Student: What surface does this minibinder cover on its target, a pentapeptide repeat-containing protein from Chloroflexota?

Target sequence: MANPEHLALVRSGVEALNRFAREHEDIALDLEGADLHGLDLQEARLQGARLAGANLEGCDLRNARLNAADMRGCNLRNADLRETGMHRANLTDADLRSAHFATMGVGGQQMCISAASFQGVRWDREELERILALINLNPDWEIRYEIVPRSGQ

Starting binder: MPKKTFYVVIPVNLELEIKVEVEVRSVAELLRALHYNAFLGLADGIIEITSEDGTITIEIDGNNFDPEELIREYE

This is the structural model for those sequences.
């Protein structure tokens, strides 16, 4: 269950949220199971936030910081995740269908999915292809790949 | 060590999988390449690795998975 004070803070707007985060750097927001759908959370400082089971459908999360966040089972349908930092985030069983996740930008964002968990995630094939194309710009290895229907279905 | 061609099948979810081909010198280097290119983080279940030396399988459990520890097992 979400902490009511943290939920109220998030719903009051990203400027208030970010002020709180800067003043309380050691506090991870508890938003477990929260209904946050459709919020404008651009640039939100949500590092380490507890978002398991939260409804983030349709949220604008561009440039948000979700590094190390617990996002297991989140509803992220139709969310805008471009330029979002998700290094070490746990997205197990999250629903990313119709989300906009990959970016063409040169923002220097580490490929935030390199340490993230995506087990069981629902993907749109086009977004997965876009993410993989960005990853394979690494000059250390030439990796050839193909996304195909799962065999044995 | 000479490079070998590795073929990897990575399940992503119930609907999709990724077939990967890369030339590296060992399974440890393969796993490092897959990790740094986020393929291990995308895996949902058992990855299958085939080379001239045969086929091995590695189970990826996102709740208990440490990529650096896994890579060390093959060094």
């Amino acid at each position: 269950m979400a902490n009511p004070e943290h939920l109220a803070l998030v719903r009051s707007g990203v400027e208030a949220l970010n002020r709180f985060a800067r003043e309380h750097e050691d506090i991870a927001l508890d938003l477990e199971g929260a209904d946050l759908h459709g919020l404008d959370l651009q640039e939100a400082r949500l590092q380490g936030a507890r978002l398991a089971g939260a409804n983030l459908e349709g949220c604008d999360l561009r440039n948000a910081r979700l590094n190390a966040a617990d996002m297991r089972g989140c509803n992220l349908r139709n969310a805008d995740l471009r330029e979002t930092g998700m290094h070490r985030a746990n997205l197990t069983d999250a629903d990313l269908r119709s989300a906009h996740f990959a970016t063409m930008g040169v923002g220097g964002q580490q490929m935030c999915i390199s340490a993230a968990s995506f087990q069981g995630v629902r993907w749109d094939r086009e977004e997965l292809e876009r993410i993989l194309a960005l990853i394979n710009l690494n000059p250390d290895w030439e990796i050839r790949y193909e996304i195909v229907p799962r065999s044995g279905q | 060590m000479p490079k070998k061609t590795f073929y990897v099948v990575i399940p992503v979810n119930l609907e999709l999988e990724i077939k990967v081909e890369v030339e590296v010198r060992s399974v440890a280097e393969l796993l490092r390449a897959l990790h740094y290119n986020a393929f291990l983080g995308l895996a949902d279940g058992i990855i299958e690795i085939t080379s001239e030396d045969g086929t091995i399988t590695i189970e990826i459990d996102g709740n208990n998975f440490d990529p650096e520890e896994l890579i060390r097992e093959y060094e």

Tutor: It covers the C-terminal region. The binder's second strand pairs with the target strand from Arg144 to Val148, and its first helix lies against target Trp141. The loop after that helix meets a hydrophobic patch including target Phe118, Trp123, Leu128 and Leu132. All structures and outcomes here are computed predictions, with no experimental check.

Student: Taking the starting binder as the incumbent, how does Pro11Arg/Glu29Met compare in affinity?

Tutor: It is predicted to fall short. In the incumbent, Pro11 rests against target Arg150 and Glu29 hydrogen-bonds to target Trp141. Arginine may bring like charges together, and methionine is a poor hydrogen-bond acceptor, but the design has no reliable pose to check.

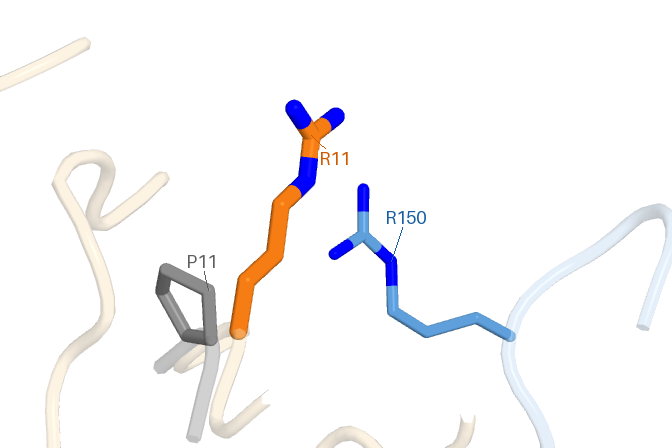
Pro11Arg beside target Arg150, with the old side chain gray, the new one orange and target residues blue. Here and below, any dashes link polar atoms that lie close in one sampled model; some don't hold up in repeat predictions, and the text doesn't count them.

Student: How should Val22Ser/Phe39Trp/Leu42Thr be ranked?

Tutor: Below the incumbent in predicted binding. Binder Val22 and Phe39 both touch target Ile143, while Leu42 sits in the hydrophobic patch. Two nonpolar side chains become smaller and polar, and a ring grows. Any could hurt, and the new placement is too uncertain to tell.

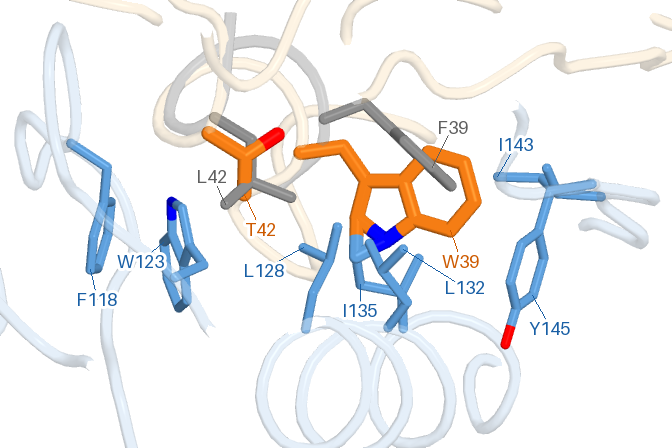
Phe39Trp and Leu42Thr among target Phe118, Trp123, Leu128, Leu132 and Tyr145.

Student: Up, down or flat: binding after Leu14Asp?

Tutor: Flat, by prediction. Leucine and aspartate both only graze target Arg150 from this binder loop, which may be why the added charge earns nothing.

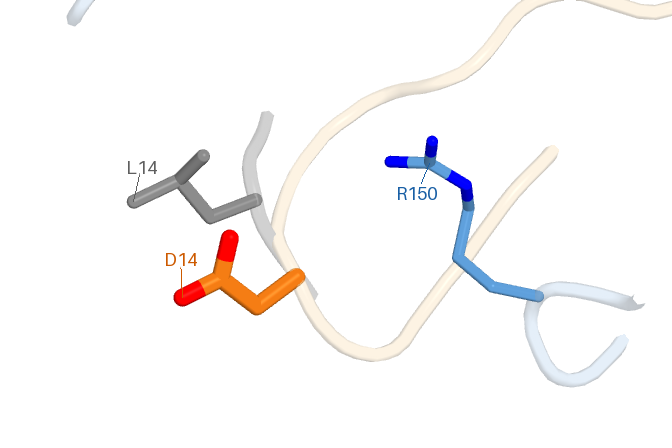
Leu14Asp near target Arg150.

Student: How would binding shift with Val12Trp/Val20Glu?

Tutor: It is expected to weaken. Binder Val12 nestles against target Trp123 and Leu128, where tryptophan may be too bulky. Glu20 would put a charge on the pairing strand near target Ile143 and Tyr145. Both are guesses, since no dependable pose emerges.

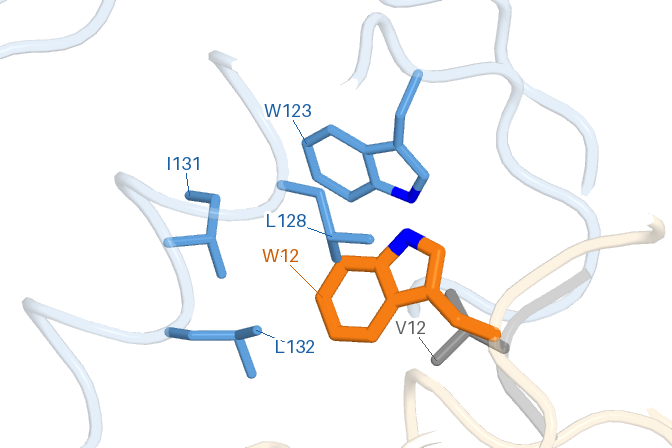
Val12Trp with target Trp123, Leu128, Ile131 and Leu132.

Student: Does Ala33Pro/Ala38Thr gain or lose affinity?

Tutor: It is predicted to lose a great deal. Binder Ala33 lies against target Trp141, and Ala38 against target Ile113 and Ile135. Proline lacks the backbone NH a helix needs, and branched threonine could crowd the isoleucines, though the design cannot be placed with confidence.

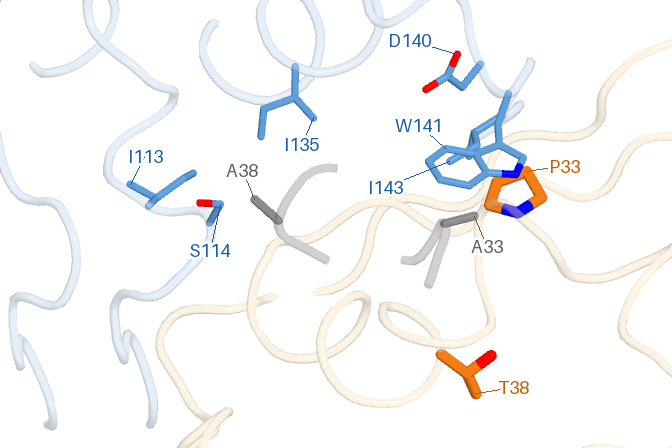
Ala33Pro and Ala38Thr, overlaid on the incumbent's pose, near target Ile113, Ile135 and Trp141.

Student: Would Leu42Phe make the binder better?

Tutor: The prediction says yes, and it becomes the incumbent. Phenylalanine keeps leucine's contacts with target Phe118, Trp123, Leu128 and Leu132, and also reaches Ile135. This edit comes alone, so it earns the credit. The larger ring probably fills the patch more completely, next to the target's own aromatic rings.

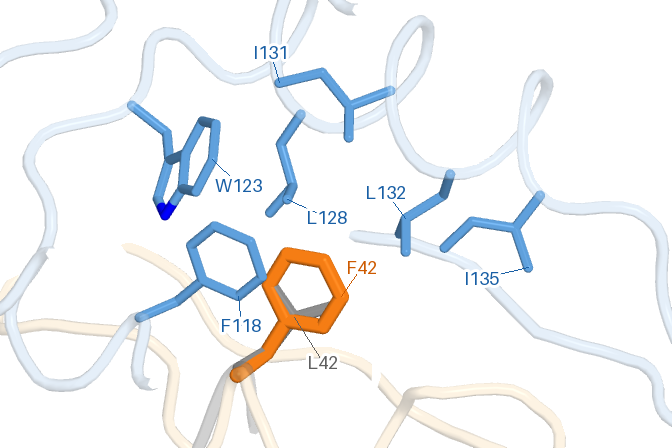
Leu42Phe among target Phe118, Trp123, Leu128, Leu132 and Ile135.

Student: How does Glu15Arg/Ala38Leu/Phe39Lys compare with this incumbent?

Tutor: Its computed affinity falls short. Binder Glu15 pairs its backbone with target Arg150, Ala38 touches target Ile113, and Phe39 lies on target Ile143 and Tyr145. Replacing that ring with a charge looks costly, but with three edits and an unsettled pose, the cause stays open.

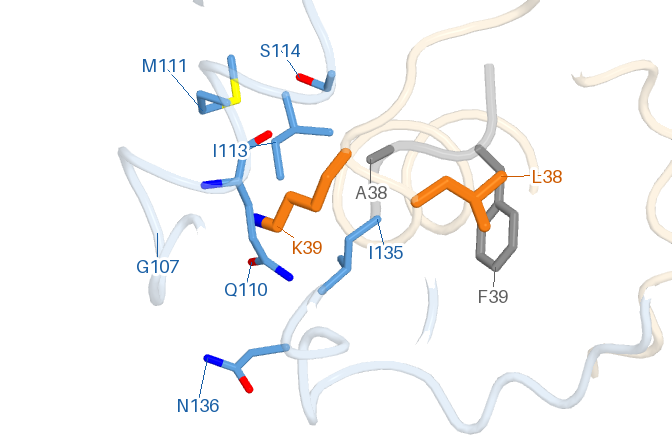
Ala38Leu and Phe39Lys, overlaid on the incumbent's pose, near target Ile113, Ile135 and Asn136.

Student: Where does Leu14Glu/Ile18Leu/Arg32Gln rank?

Tutor: Above the incumbent in predicted binding, so all three edits carry forward. On the binder's strand, Leu18 keeps isoleucine's contacts with target Leu132 and Tyr145 and adds Ile147. Gln32 settles against target Trp141, which arginine only brushed, and the backbone of Glu14 bonds to target Gln153. Binder Glu15 also gains a salt bridge with target Arg125. Closer packing may help, but no edit is isolated.

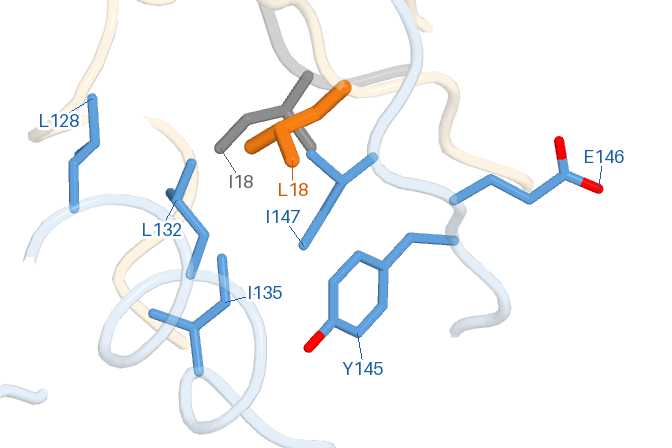
Ile18Leu with target Leu132, Tyr145 and Ile147.

Student: Thr57Glu: up, down or flat?

Tutor: Predicted flat. This position on the binder's fourth strand makes no lasting contact with the target as either residue.

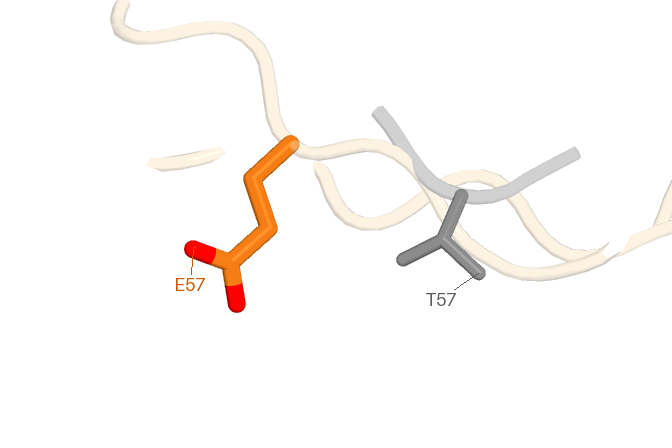
Thr57Glu, with the old binder overlaid on the new pose and no target residue near enough to draw.

Student: How would binding shift with Gly41Lys/Asp44Ala?

Tutor: It is not expected to shift. Binder Gly41 makes backbone bonds with target Phe118 and Gln119. Lysine keeps the Phe118 bond and adds bonds to the backbone of target Ile113 and Ala115. Ala44 touches target Gln119, whereas aspartate only skimmed Arg150. Losses elsewhere, including the Arg125 salt bridge, may offset these gains.

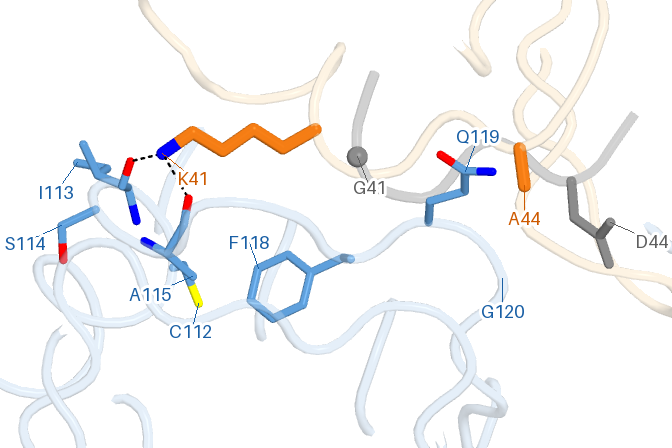
Gly41Lys and Asp44Ala near target Ile113, Ala115, Phe118 and Gln119.

Student: Is affinity gained or lost with Glu15Gln/Glu17Asp/Val20Ser?

Tutor: Lost, according to the prediction. Neutral Gln15 gives up the salt bridge to target Arg125. The shorter Asp17 forms one with target Arg150 but stops packing against Val148. Ser20 still touches target Tyr145, though serine suits a strand less than valine. The backbone pairing at binder positions 15 and 17 survives, so poorer side-chain packing may be responsible.

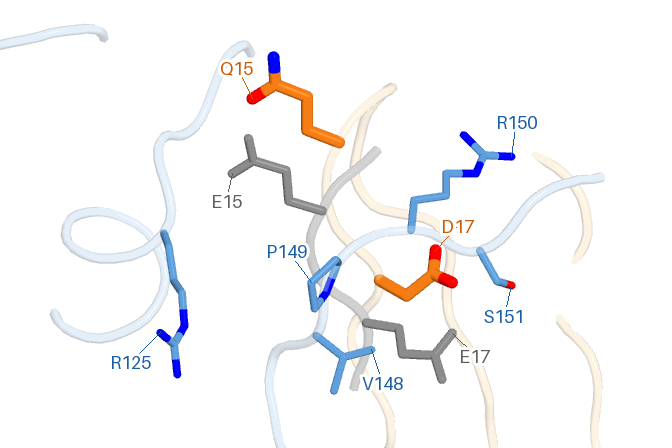
Glu15Gln and Glu17Asp with target Arg125, Val148 and Arg150.

Student: Would Glu14Asp/Leu16Phe/Asn37Arg be an improvement?

Tutor: Probably not; predicted binding is worse. Binder Asp14 loses the bond to target Gln153, and Phe16 loses leucine's contact with target Leu128. Arg37 touches target Pro139 and Ile143 but drops asparagine's hydrogen bond to the Asn138 backbone. Larger side chains may fit these spots less well, although the edits cannot be separated.

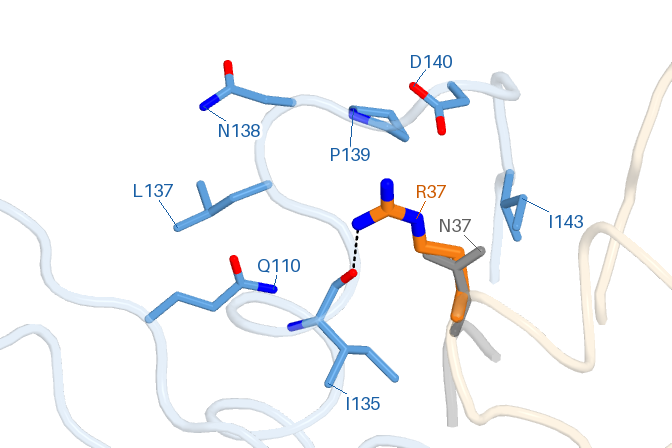
Asn37Arg near target Asn138, Pro139 and Ile143.

Student: How does Tyr36Met/Gly41Lys compare?

Tutor: Its predicted affinity closely matches the incumbent's. Binder position 36 trades contact with target Ala115 for Trp141, and Lys41 again bonds to the backbone of target Ile113 and Ala115. Those new bonds evidently do not guarantee a gain.

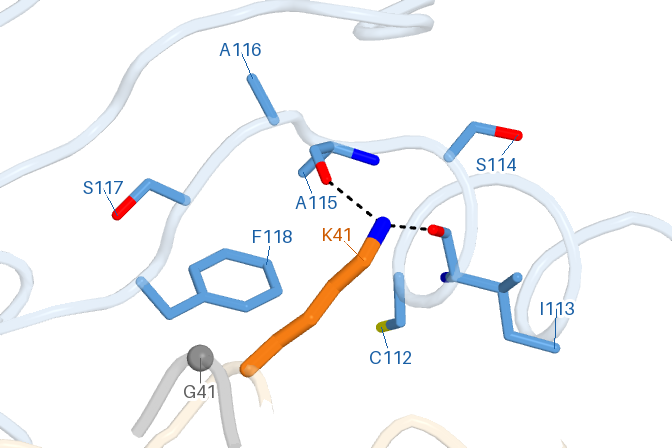
Gly41Lys beside target Ile113, Ala115 and Phe118.

Student: How should Glu17Lys/Ala33Thr/Asp44Thr be ranked?

Tutor: Below the incumbent, as modelled. Binder Lys17 keeps its backbone pairing with target Val148 but loses a hydrogen bond to Ser151. Thr44 bonds to the backbone of target Gly120. Thr33 adds contact with target Ile143, while binder Glu29 loses its hold on Trp141, perhaps because the branched threonine shifts the helix.

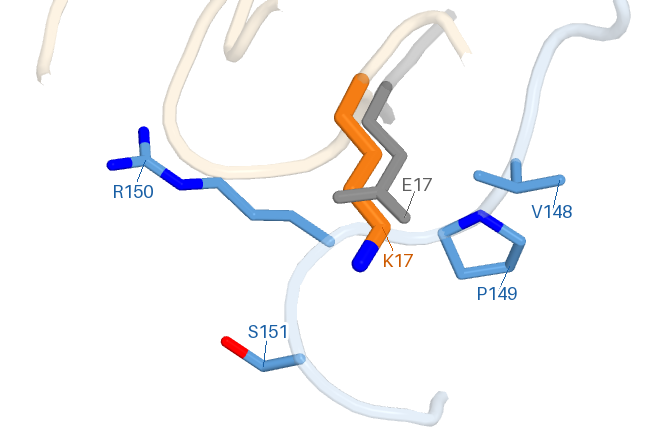
Glu17Lys with target Val148, Arg150 and Ser151.

Student: Up, down or flat after Glu17Trp/Glu29His/Phe42Met?

Tutor: Sharply down, by prediction. The incumbent's Phe42 spans the patch from target Ile113 to Trp123, whereas Met42 keeps only Phe118 and Leu132. His29 lets go of target Trp141, and Trp17 stops packing against target Val148. Given the earlier gain from phenylalanine, an underfilled patch is a likely contributor.

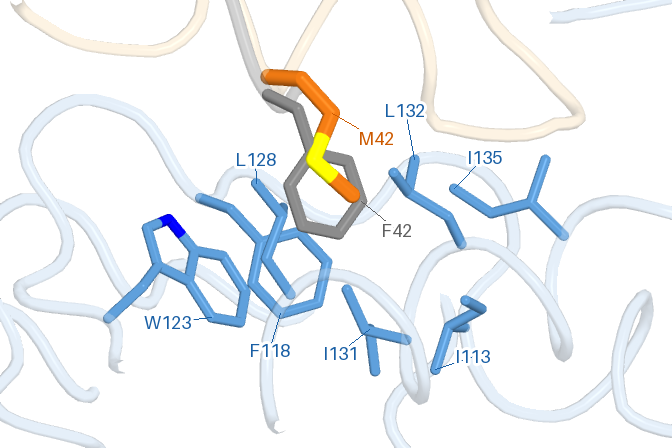
Phe42Met among target Ile113, Phe118, Trp123, Leu128 and Leu132.

Student: How would binding shift with Glu17Lys alone?

Tutor: No shift is predicted. Lysine loses the bond to target Ser151 but keeps the backbone pairing and lies along target Val148 and Arg150. Charge seems to matter little here, so the earlier loss with this edit probably involves Ala33Thr, Asp44Thr or the combination.

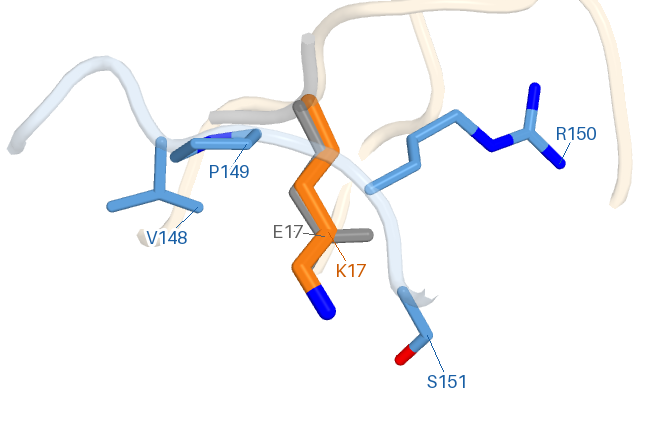
Glu17Lys alongside target Val148, Arg150 and Ser151.

Student: Does Asn13Thr/Glu14Gln/Ala43Lys gain or lose affinity?

Tutor: The predicted loss is large. Binder Thr13 keeps its backbone bond to target Arg150, Gln14 loses the one to Gln153, and the Lys43 backbone gains one to Gln119. These modest contact changes do not explain so big a drop.

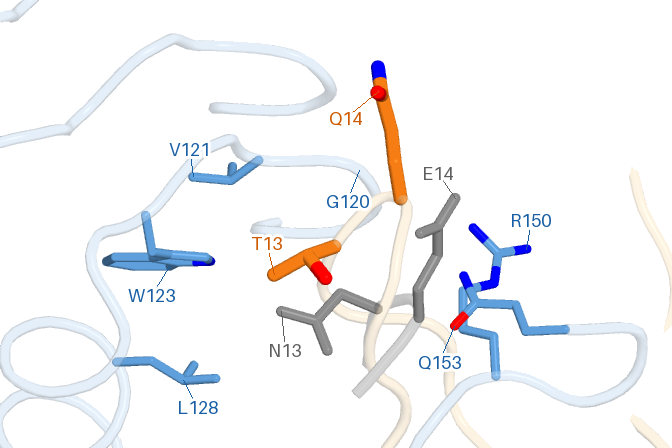
Asn13Thr and Glu14Gln near target Val121, Arg150 and Gln153.

Student: Would Ala38Ser/Gly41Lys/Asp44Ala make the binder better?

Tutor: Probably not; predicted binding looks unchanged. Binder Ser38 gives up alanine's packing against target Ile113 and Ile135, while Lys41 bonds to the Ala115 backbone. Ala44 hardly reaches target Gln119 and Gly120. The gains and losses may cancel.

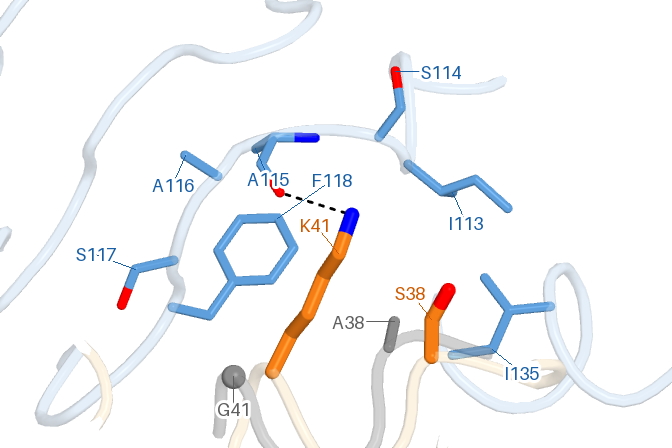
Ala38Ser and Gly41Lys near target Ile113, Ala115, Phe118 and Ile135.

Student: How does Ala38Ser/Gly41Lys compare?

Tutor: It is predicted to outperform the incumbent and takes its place. Ser38 only brushes the two isoleucines, but Lys41 bonds to the backbone of both target Ile113 and Ala115. Binder Val12 and Asn13 gain bonds to the backbone of target Gly120 and Val121. The sole difference from the previous design is keeping Asp44, which hydrogen-bonds to target Gln119 here, so aspartate seems useful in this setting. Neither Ser38 nor Lys41 can be credited alone.

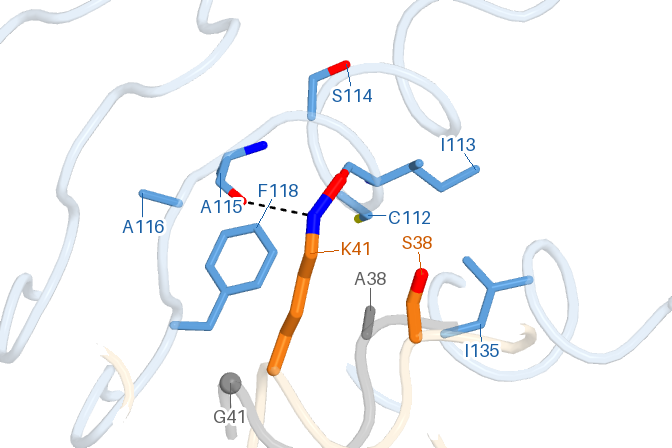
Ala38Ser and Gly41Lys with target Cys112, Ile113, Ala115, Phe118 and Ile135.

Student: Which design is best overall?

Tutor: That one, which carries Leu14Glu/Ile18Leu/Arg32Gln/Ala38Ser/Gly41Lys/Leu42Phe. It is predicted to bind far better than the starting binder, with a confidently modelled interface.

Final binder: MPKKTFYVVIPVNEELELKVEVEVRSVAELLQALHYNSFLKFADGIIEITSEDGTITIEIDGNNFDPEELIREYE

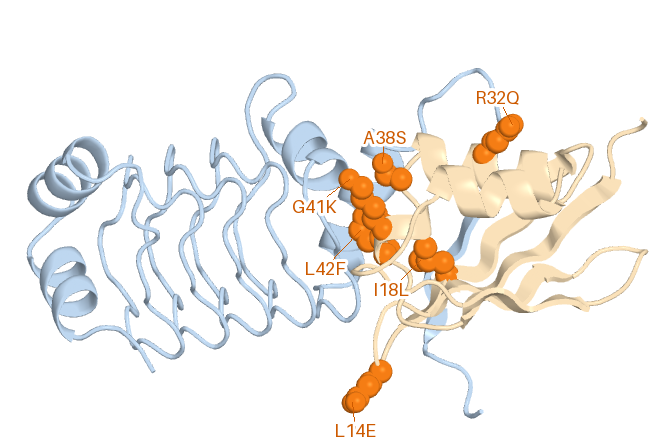
The final complex, with the target pale blue, the binder pale orange and side chains that differ from the start as orange spheres.

Student: What does this target want from a binder?

Tutor: Most clearly, the predictions favor phenylalanine at binder position 42, filling the patch around target Phe118, Trp123 and Leu132. They also favor a strand paired with the target's backbone from Arg144 to Arg150, with nonpolar support from binder Leu16, Leu18, Val22 and Phe39. Around target Trp141, the best design keeps a small Ala33 and a hydrogen-bond acceptor, Glu29. Lys41 is favored in the company of Ser38 and Asp44, where its amine can reach the target's backbone.

Charge looks negotiable at binder positions 17 and 57, and the salt bridge to target Arg125 appears dispensable. The predictions argue against smaller or polar residues at 42, replacing Phe39, proline or threonine at 33, and polar residues at 20. Those warnings come mostly from combined edits, so they are less certain than the preference for Phe42.